Mutating a nanobody against a bacterial TUDOR domain protein

The target is the hypervirulence associated protein TUDOR domain-containing protein of Actinomycetes, or possibly one domain of it: MAITQHDTVQWNTSQGTTEGTAVEKRTSDFTFEGQQFRASSDDPYWIVESDKTGSRAAHKESSLTKK

The starting binder is a nanobody (VHH): EVQLVESGGGLVQPGGSLRLSCAASGRTSSITWMAWYRQAPGKGRELVAGINSAGRTSYADSVKGRFTISRDNAKNTLYLQMNSLRPEDTAVYYCVARTYDYDYYTITYYSGKPYWGQGTLVTVSS

Folding the sequences together gives this model.
Amino acid sequence: MAITQHDTVQWNTSQGTTEGTAVEKRTSDFTFEGQQFRASSDDPYWIVESDKTGSRAAHKESSLTKK
Amino acid sequence: EVQLVESGGGLVQPGGSLRLSCAASGRTSSITWMAWYRQAPGKGRELVAGINSAGRTSYADSVKGRFTISRDNAKNTLYLQMNSLRPEDTAVYYCVARTYDYDYYTITYYSGKPYWGQGTLVTVSS
Repeated sequence: MAITQHDTVQWNTSQGTTEGTAVEKRTSDFTFEGQQFRASSDDPYWIVESDKTGSRAAHKESSLTKK
Repeated sequence: EVQLVESGGGLVQPGGSLRLSCAASGRTSSITWMAWYRQAPGKGRELVAGINSAGRTSYADSVKGRFTISRDNAKNTLYLQMNSLRPEDTAVYYCVARTYDYDYYTITYYSGKPYWGQGTLVTVSS
């Protein structure tokens, strides 16, 4: 299933499964919170935001579950 | 660089209503998420309701159907409409905001630490 901006998505963290919002897709390299992420059209990332805390993170699209 | 000022707290009878306001100032264009937390005496802070920049809301189970979060972007003001108030809703209510920025020269994203207001007391008692 394709993920689009504003979709509800779930991902896993060390603290369990988190639910939130797909904010922005990246298909090229970027830095998030001092860490470099290598993205491509074949292996894109999403900036995601927790609905309950507002915290953002970067995750591979392949690691996200669309709800 | 974001300041939050809550207002609208007070004493109200069980079953009553209050509307809380949170005025945001400073770098408000960077705000991506806002919420209300509350802290009852002797307890930790708990999320009451949150709203993101896309307008998606979330609520604690204990307030669903009774409380409504909303945001007026033109006034940079967050609201919490509290209906059917119960004694267990008695708490200090805090406004919270998160910021987020992007530097296109370095292709770098920054999350900020949350900003907190001073709180406004809500007391629900006969």

The site lies mostly on the target's strands. The binder's CDR3 pairs with the backbone of target Thr31 and Glu33, beside Phe30 and Phe32. CDR2 reaches target His6, Thr8 and Thr21, and all three CDRs meet the target stretch from Asp51 to Arg56. Residues are numbered sequentially along each chain, not by an antibody scheme.

All structures and binding changes here are computed rather than measured, and reflect how a structure prediction model rates each variant's interface. Each variant is made from, and compared with, the best design so far, called the template.

1. Mutating alanine 54 to serine in CDR2 is predicted to be harmless. Alanine rests against target His6, while the more polar serine only grazes it, so this small contact seems to matter little. The template stays.

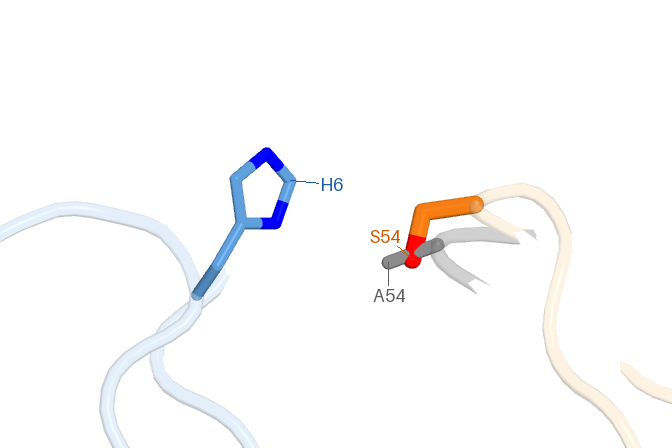
Alanine 54 to serine near target His6, with the old side chain gray, the new one orange and the target blue. The close-ups each come from a single predicted structure, whose polar contacts are dashed; some don't hold up in repeat predictions, and the text doesn't count them.

2. Changing arginine 56 to leucine in CDR2 and tyrosine 102 to glutamate in CDR3 is predicted to impair binding severely. The arginine hydrogen-bonds to target Thr8, Thr21 and the Gly20 backbone, whereas the tyrosine only brushes target Arg26. The variant cannot be placed reliably on the target. Leucine's side chain forms no hydrogen bonds, making it the likelier cause, though the mutations are not separated.

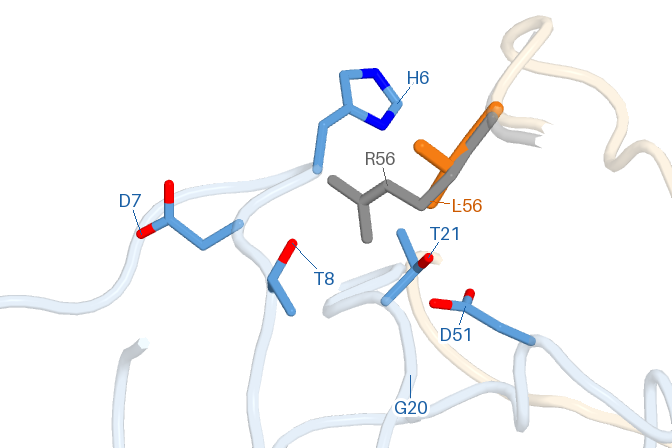
Arginine 56 to leucine, overlaid on the template's pose, with target Thr8, Gly20 and Thr21.

3. Together, threonine 32 to alanine in CDR1 and tyrosine 109 to tryptophan in CDR3 are predicted to be harmful. Alanine gives up most of threonine's contact with target Arg56. Tryptophan keeps tyrosine's contacts, including a hydrogen bond to target Glu24, and also reaches target Ile47. The lost packing may be responsible, but so may the bulkier ring.

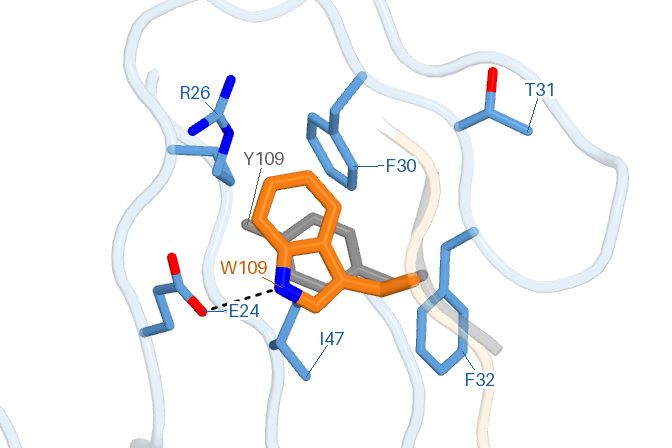
Tyrosine 109 to tryptophan among target Glu24, Arg26, Phe30, Phe32 and Ile47.

4. Mutating tyrosine 100 to glutamate in CDR3 is predicted to be very harmful. Tyrosine lies against target Phe32 and Arg56, and the variant gives no trustworthy complex. Glutamate could in principle pair with that arginine, but burying a charge beside phenylalanine probably costs more than it returns.

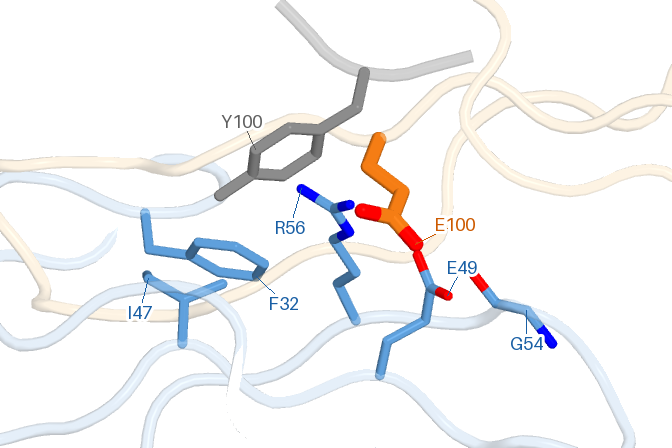
Tyrosine 100 to glutamate, overlaid on the template's pose, with target Phe32, Glu49 and Arg56.

5. Changing arginine 98 to glutamine in CDR3 is predicted to impair binding greatly. Arginine runs along target Gly54 and Ser55, hydrogen-bonding to Ser55 and the Thr53 backbone. With glutamine, the binder's placement is uncertain. A shorter, neutral side chain presumably cannot cover the same stretch.

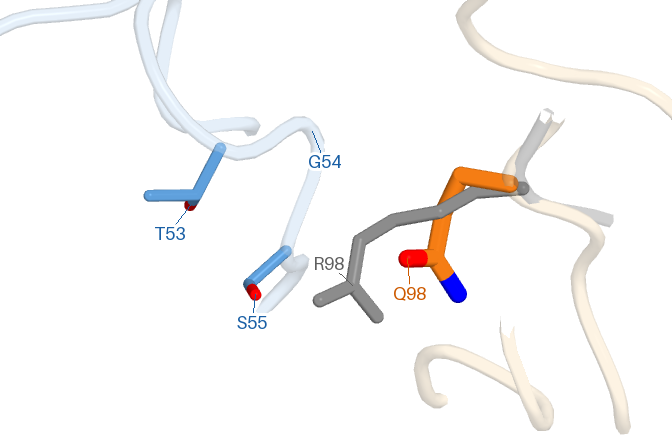
Arginine 98 to glutamine, overlaid on the template's pose, with target Thr53, Gly54 and Ser55.

6. Combining asparagine 52 to threonine in CDR2 with arginine 98 to asparagine is predicted to be very harmful. Binder Asn52 hydrogen-bonds to target Thr21 in the template, so polar contacts in two loops are at stake. No reliable structure emerges to show which mutation matters more.

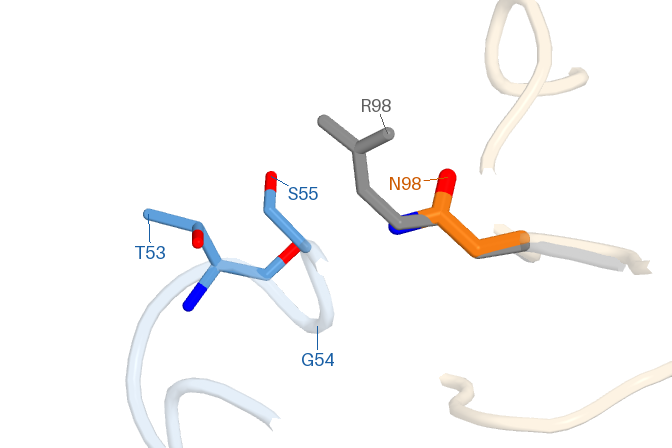
Arginine 98 to asparagine, overlaid on the template's pose, with target Thr53, Gly54 and Ser55.

7. Mutating isoleucine 107 to asparagine in CDR3 is predicted to leave binding about unchanged. Both residues lean on target Phe30 and pair with the Thr31 backbone. Elsewhere, binder Asn52 gains a hydrogen bond to target Glu49, and binder Trp33 loses one to target Asp51. A position that works partly through its backbone can plausibly tolerate this swap. The starting design remains the template.

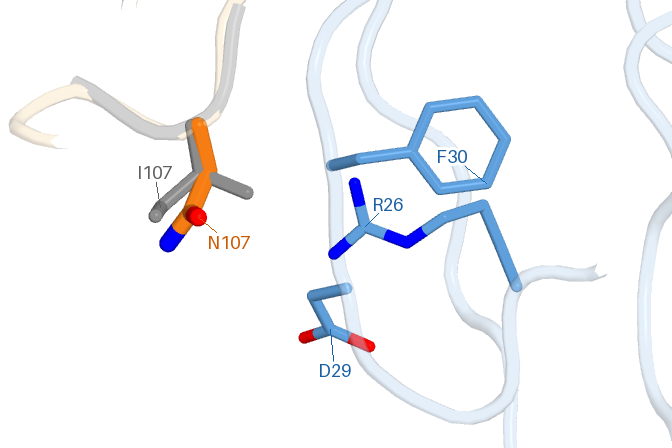
Isoleucine 107 to asparagine beside target Arg26, Asp29 and Phe30.

8. Changing tyrosine 100 to valine and serine 111 to asparagine, both in CDR3, is predicted to improve binding. Valine stays against target Arg56 but no longer reaches Phe32. Asparagine keeps serine's hydrogen bonds to target Glu33, adds packing against target Phe32 and Arg56, and bonds to that arginine's backbone. The gain comes although binder Trp33, Arg56 and Arg98 each lose a hydrogen bond. Position 111 may take over surface that tyrosine vacates, but neither mutation can be credited alone. This variant becomes the template.

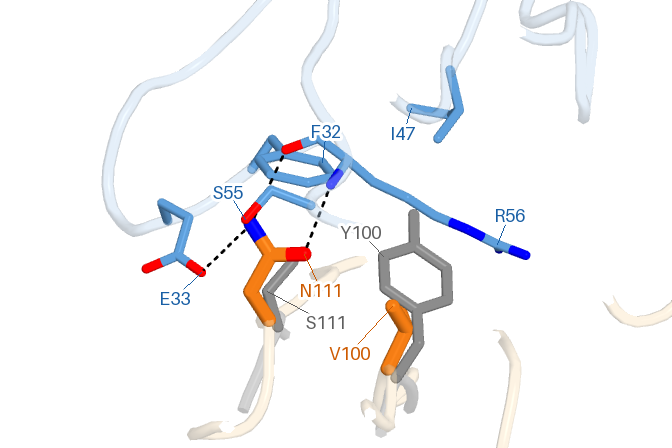
Serine 111 to asparagine and tyrosine 100 to valine, with target Phe32, Glu33 and Arg56.

9. Mutating asparagine 52 to threonine and asparagine 111 back to serine is predicted to impair binding. Threonine loses the hydrogen bonds that Asn52 makes to target Thr21 and Glu49 in this template. Serine holds target Glu33 but gives up Phe32 and Arg56. Either loss could explain the result, and hydrogen bonds regained by binder Arg56 and Arg98 apparently do not compensate.

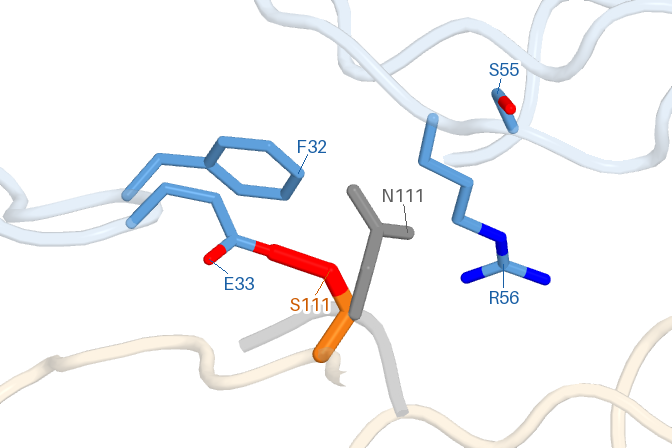
Asparagine 111 to serine beside target Phe32, Glu33 and Arg56.

10. Changing asparagine 111 to arginine is predicted to be harmless. Arginine lies against target Phe32 and Glu33 and uses its backbone to bond to target Glu33 and Arg56. Despite the opposite charges, the side-chain hydrogen bond to Glu33 disappears. Binder Trp33 and Arg56 regain hydrogen bonds, so gains and losses may cancel. The template keeps asparagine.

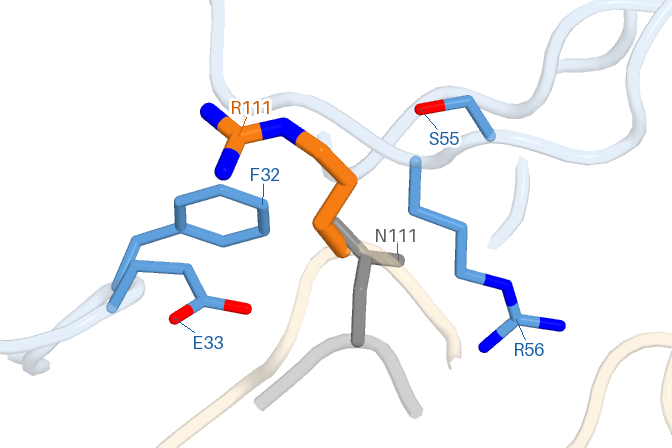
Asparagine 111 to arginine beside target Phe32, Glu33 and Arg56.

11. Mutating asparagine 111 to histidine is predicted to be helpful. Histidine also lacks the side-chain bond to target Glu33, but it retains the other hydrogen bonds and packs against target Glu33 and Ser55 as well as Phe32 and Arg56. The backbone of binder Gly112 now bonds to target Glu33, and binder Arg56 regains target Thr21. The flat, polar ring seems to fill this spot more fully. This variant, carrying Val100 and His111, becomes the template.

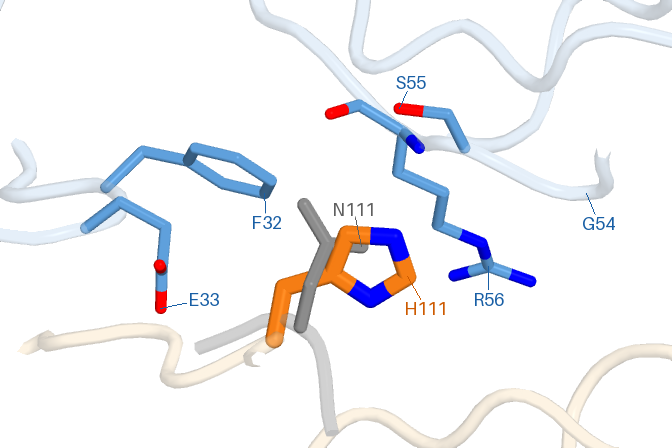
Asparagine 111 to histidine among target Phe32, Glu33, Ser55 and Arg56.

12. Changing the binder's arginine 56 to threonine is predicted to impair binding severely. Here the arginine hydrogen-bonds to target Thr8, Thr21 and the His6 backbone, and without it the model finds no dependable arrangement. As with leucine earlier, the likely problem is the loss of a long side chain that donates several hydrogen bonds at once.

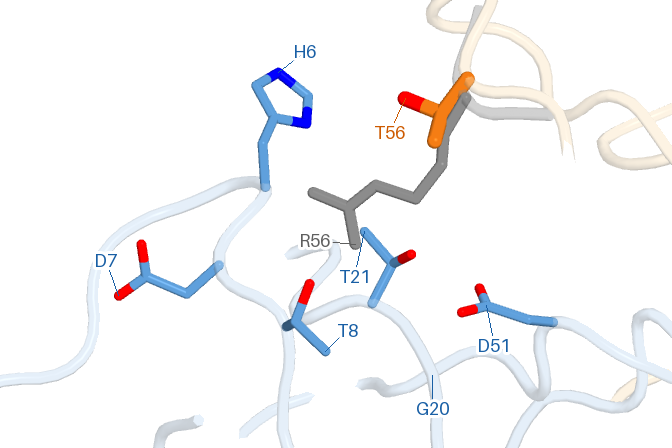
Arginine 56 to threonine, overlaid on the template's pose, with target His6, Thr8 and Thr21.

13. On its own, asparagine 52 to threonine is predicted to be very harmful. In this template the asparagine only skims target Thr21 and Glu49, yet the variant cannot be positioned with confidence. The contacts do not explain this. All three variants with Thr52 fare worse, so perhaps its branched side chain distorts CDR2.

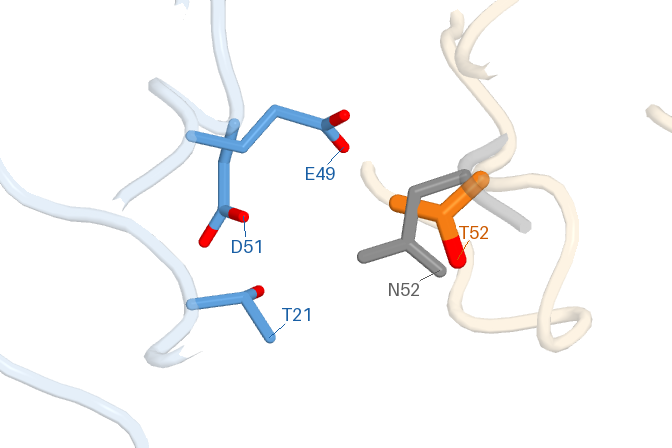
Asparagine 52 to threonine, overlaid on the template's pose, with target Thr21, Glu49 and Asp51.

14. Mutating tyrosine 109 to phenylalanine is predicted to impair binding greatly. The backbone pairing and most ring packing survive, with target Arg26 replacing Ile47 as a contact, but removing the hydroxyl removes the hydrogen bond to target Glu24. This suggests that an aromatic ring is not enough and that the carboxylate needs a donor.

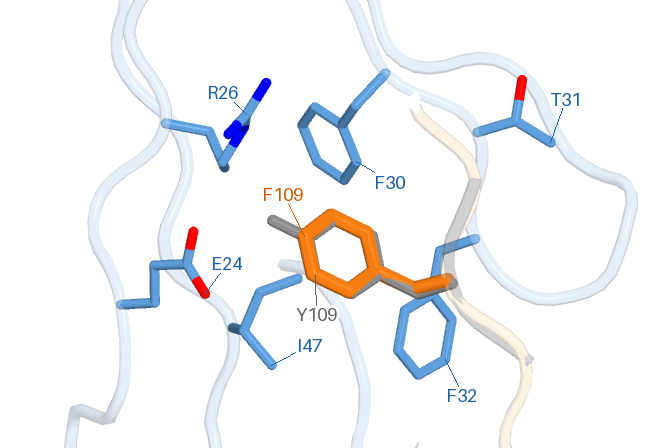
Tyrosine 109 to phenylalanine among target Glu24, Arg26, Phe30, Phe32 and Ile47.

15. Together, arginine 98 to glutamine and histidine 111 to threonine are predicted to be very harmful. Both original residues touch target Ser55, with the arginine also covering target Gly54 and the histidine Phe32, Glu33 and Arg56. The variant has no reliable placement. Glutamine alone does comparable damage in variant 5, so threonine's share is unknown.

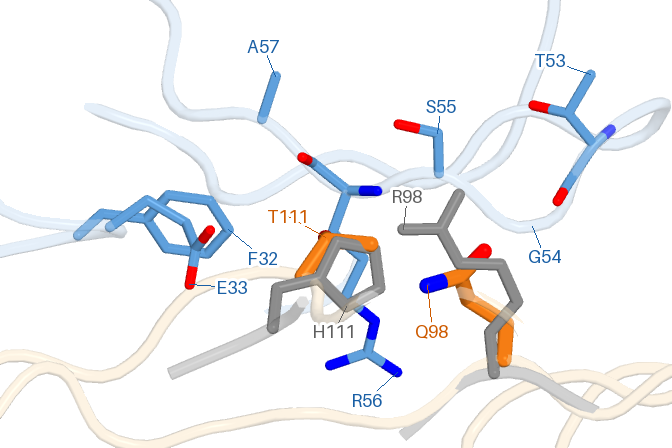
Histidine 111 to threonine and arginine 98 to glutamine, overlaid on the template's pose, with target Phe32, Glu33 and Thr53 to Ala57.

16. Changing serine 58 to glutamine in CDR2 and isoleucine 107 to arginine is predicted to impair binding sharply. Serine hydrogen-bonds to the backbone of target Asp51, and isoleucine rests on target Phe30. Either longer replacement might crowd the interface, but the modelled complex is too uncertain to tell.

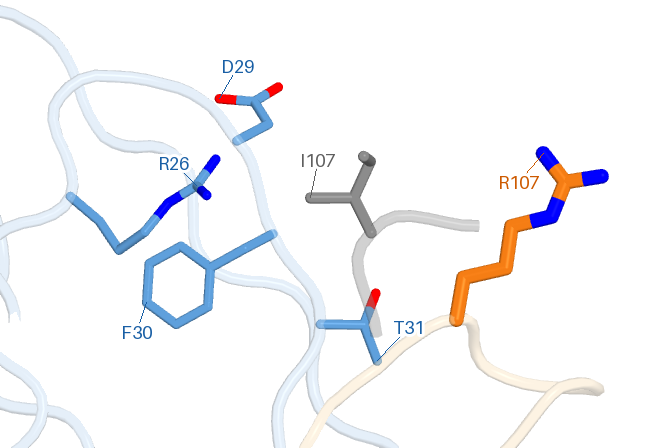
Isoleucine 107 to arginine, overlaid on the template's pose, with target Arg26, Asp29, Phe30 and Thr31.

The best design is variant 11, which differs from the start by tyrosine 100 to valine and serine 111 to histidine. It is predicted to bind better than the start, with a confidently modelled interface.

Its sequence is: EVQLVESGGGLVQPGGSLRLSCAASGRTSSITWMAWYRQAPGKGRELVAGINSAGRTSYADSVKGRFTISRDNAKNTLYLQMNSLRPEDTAVYYCVARTVDYDYYTITYYHGKPYWGQGTLVTVSS

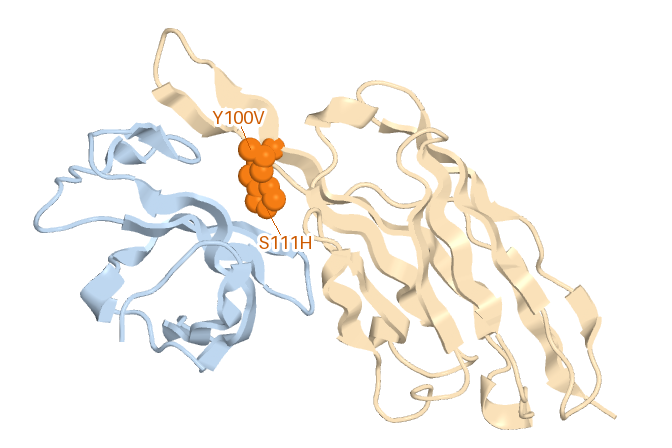
The final complex, with the target pale blue, the binder pale orange and the side chains that differ from the start as orange spheres.

Against this target, the predictions favor a CDR3 that pairs with the backbone of target Thr31 and Glu33, with an aromatic hydrogen-bond donor at position 109, preferably tyrosine, facing target Glu24. At binder position 111 they favor histidine, which combines broad packing with hydrogen bonding, alongside a nonpolar valine at 100. They also favor keeping two long binder arginines, Arg56 for target Thr8 and Thr21 and Arg98 for target Gly54 and Ser55, along with binder Asn52. Serine at 54 and asparagine at 107 are tolerated in the starting design.

The predictions argue against shortening either arginine, and against glutamate at 100, threonine at 52 or phenylalanine at 109. Alanine 32 with tryptophan 109, and glutamine 58 with arginine 107, are disfavored as pairs, with their individual effects unresolved.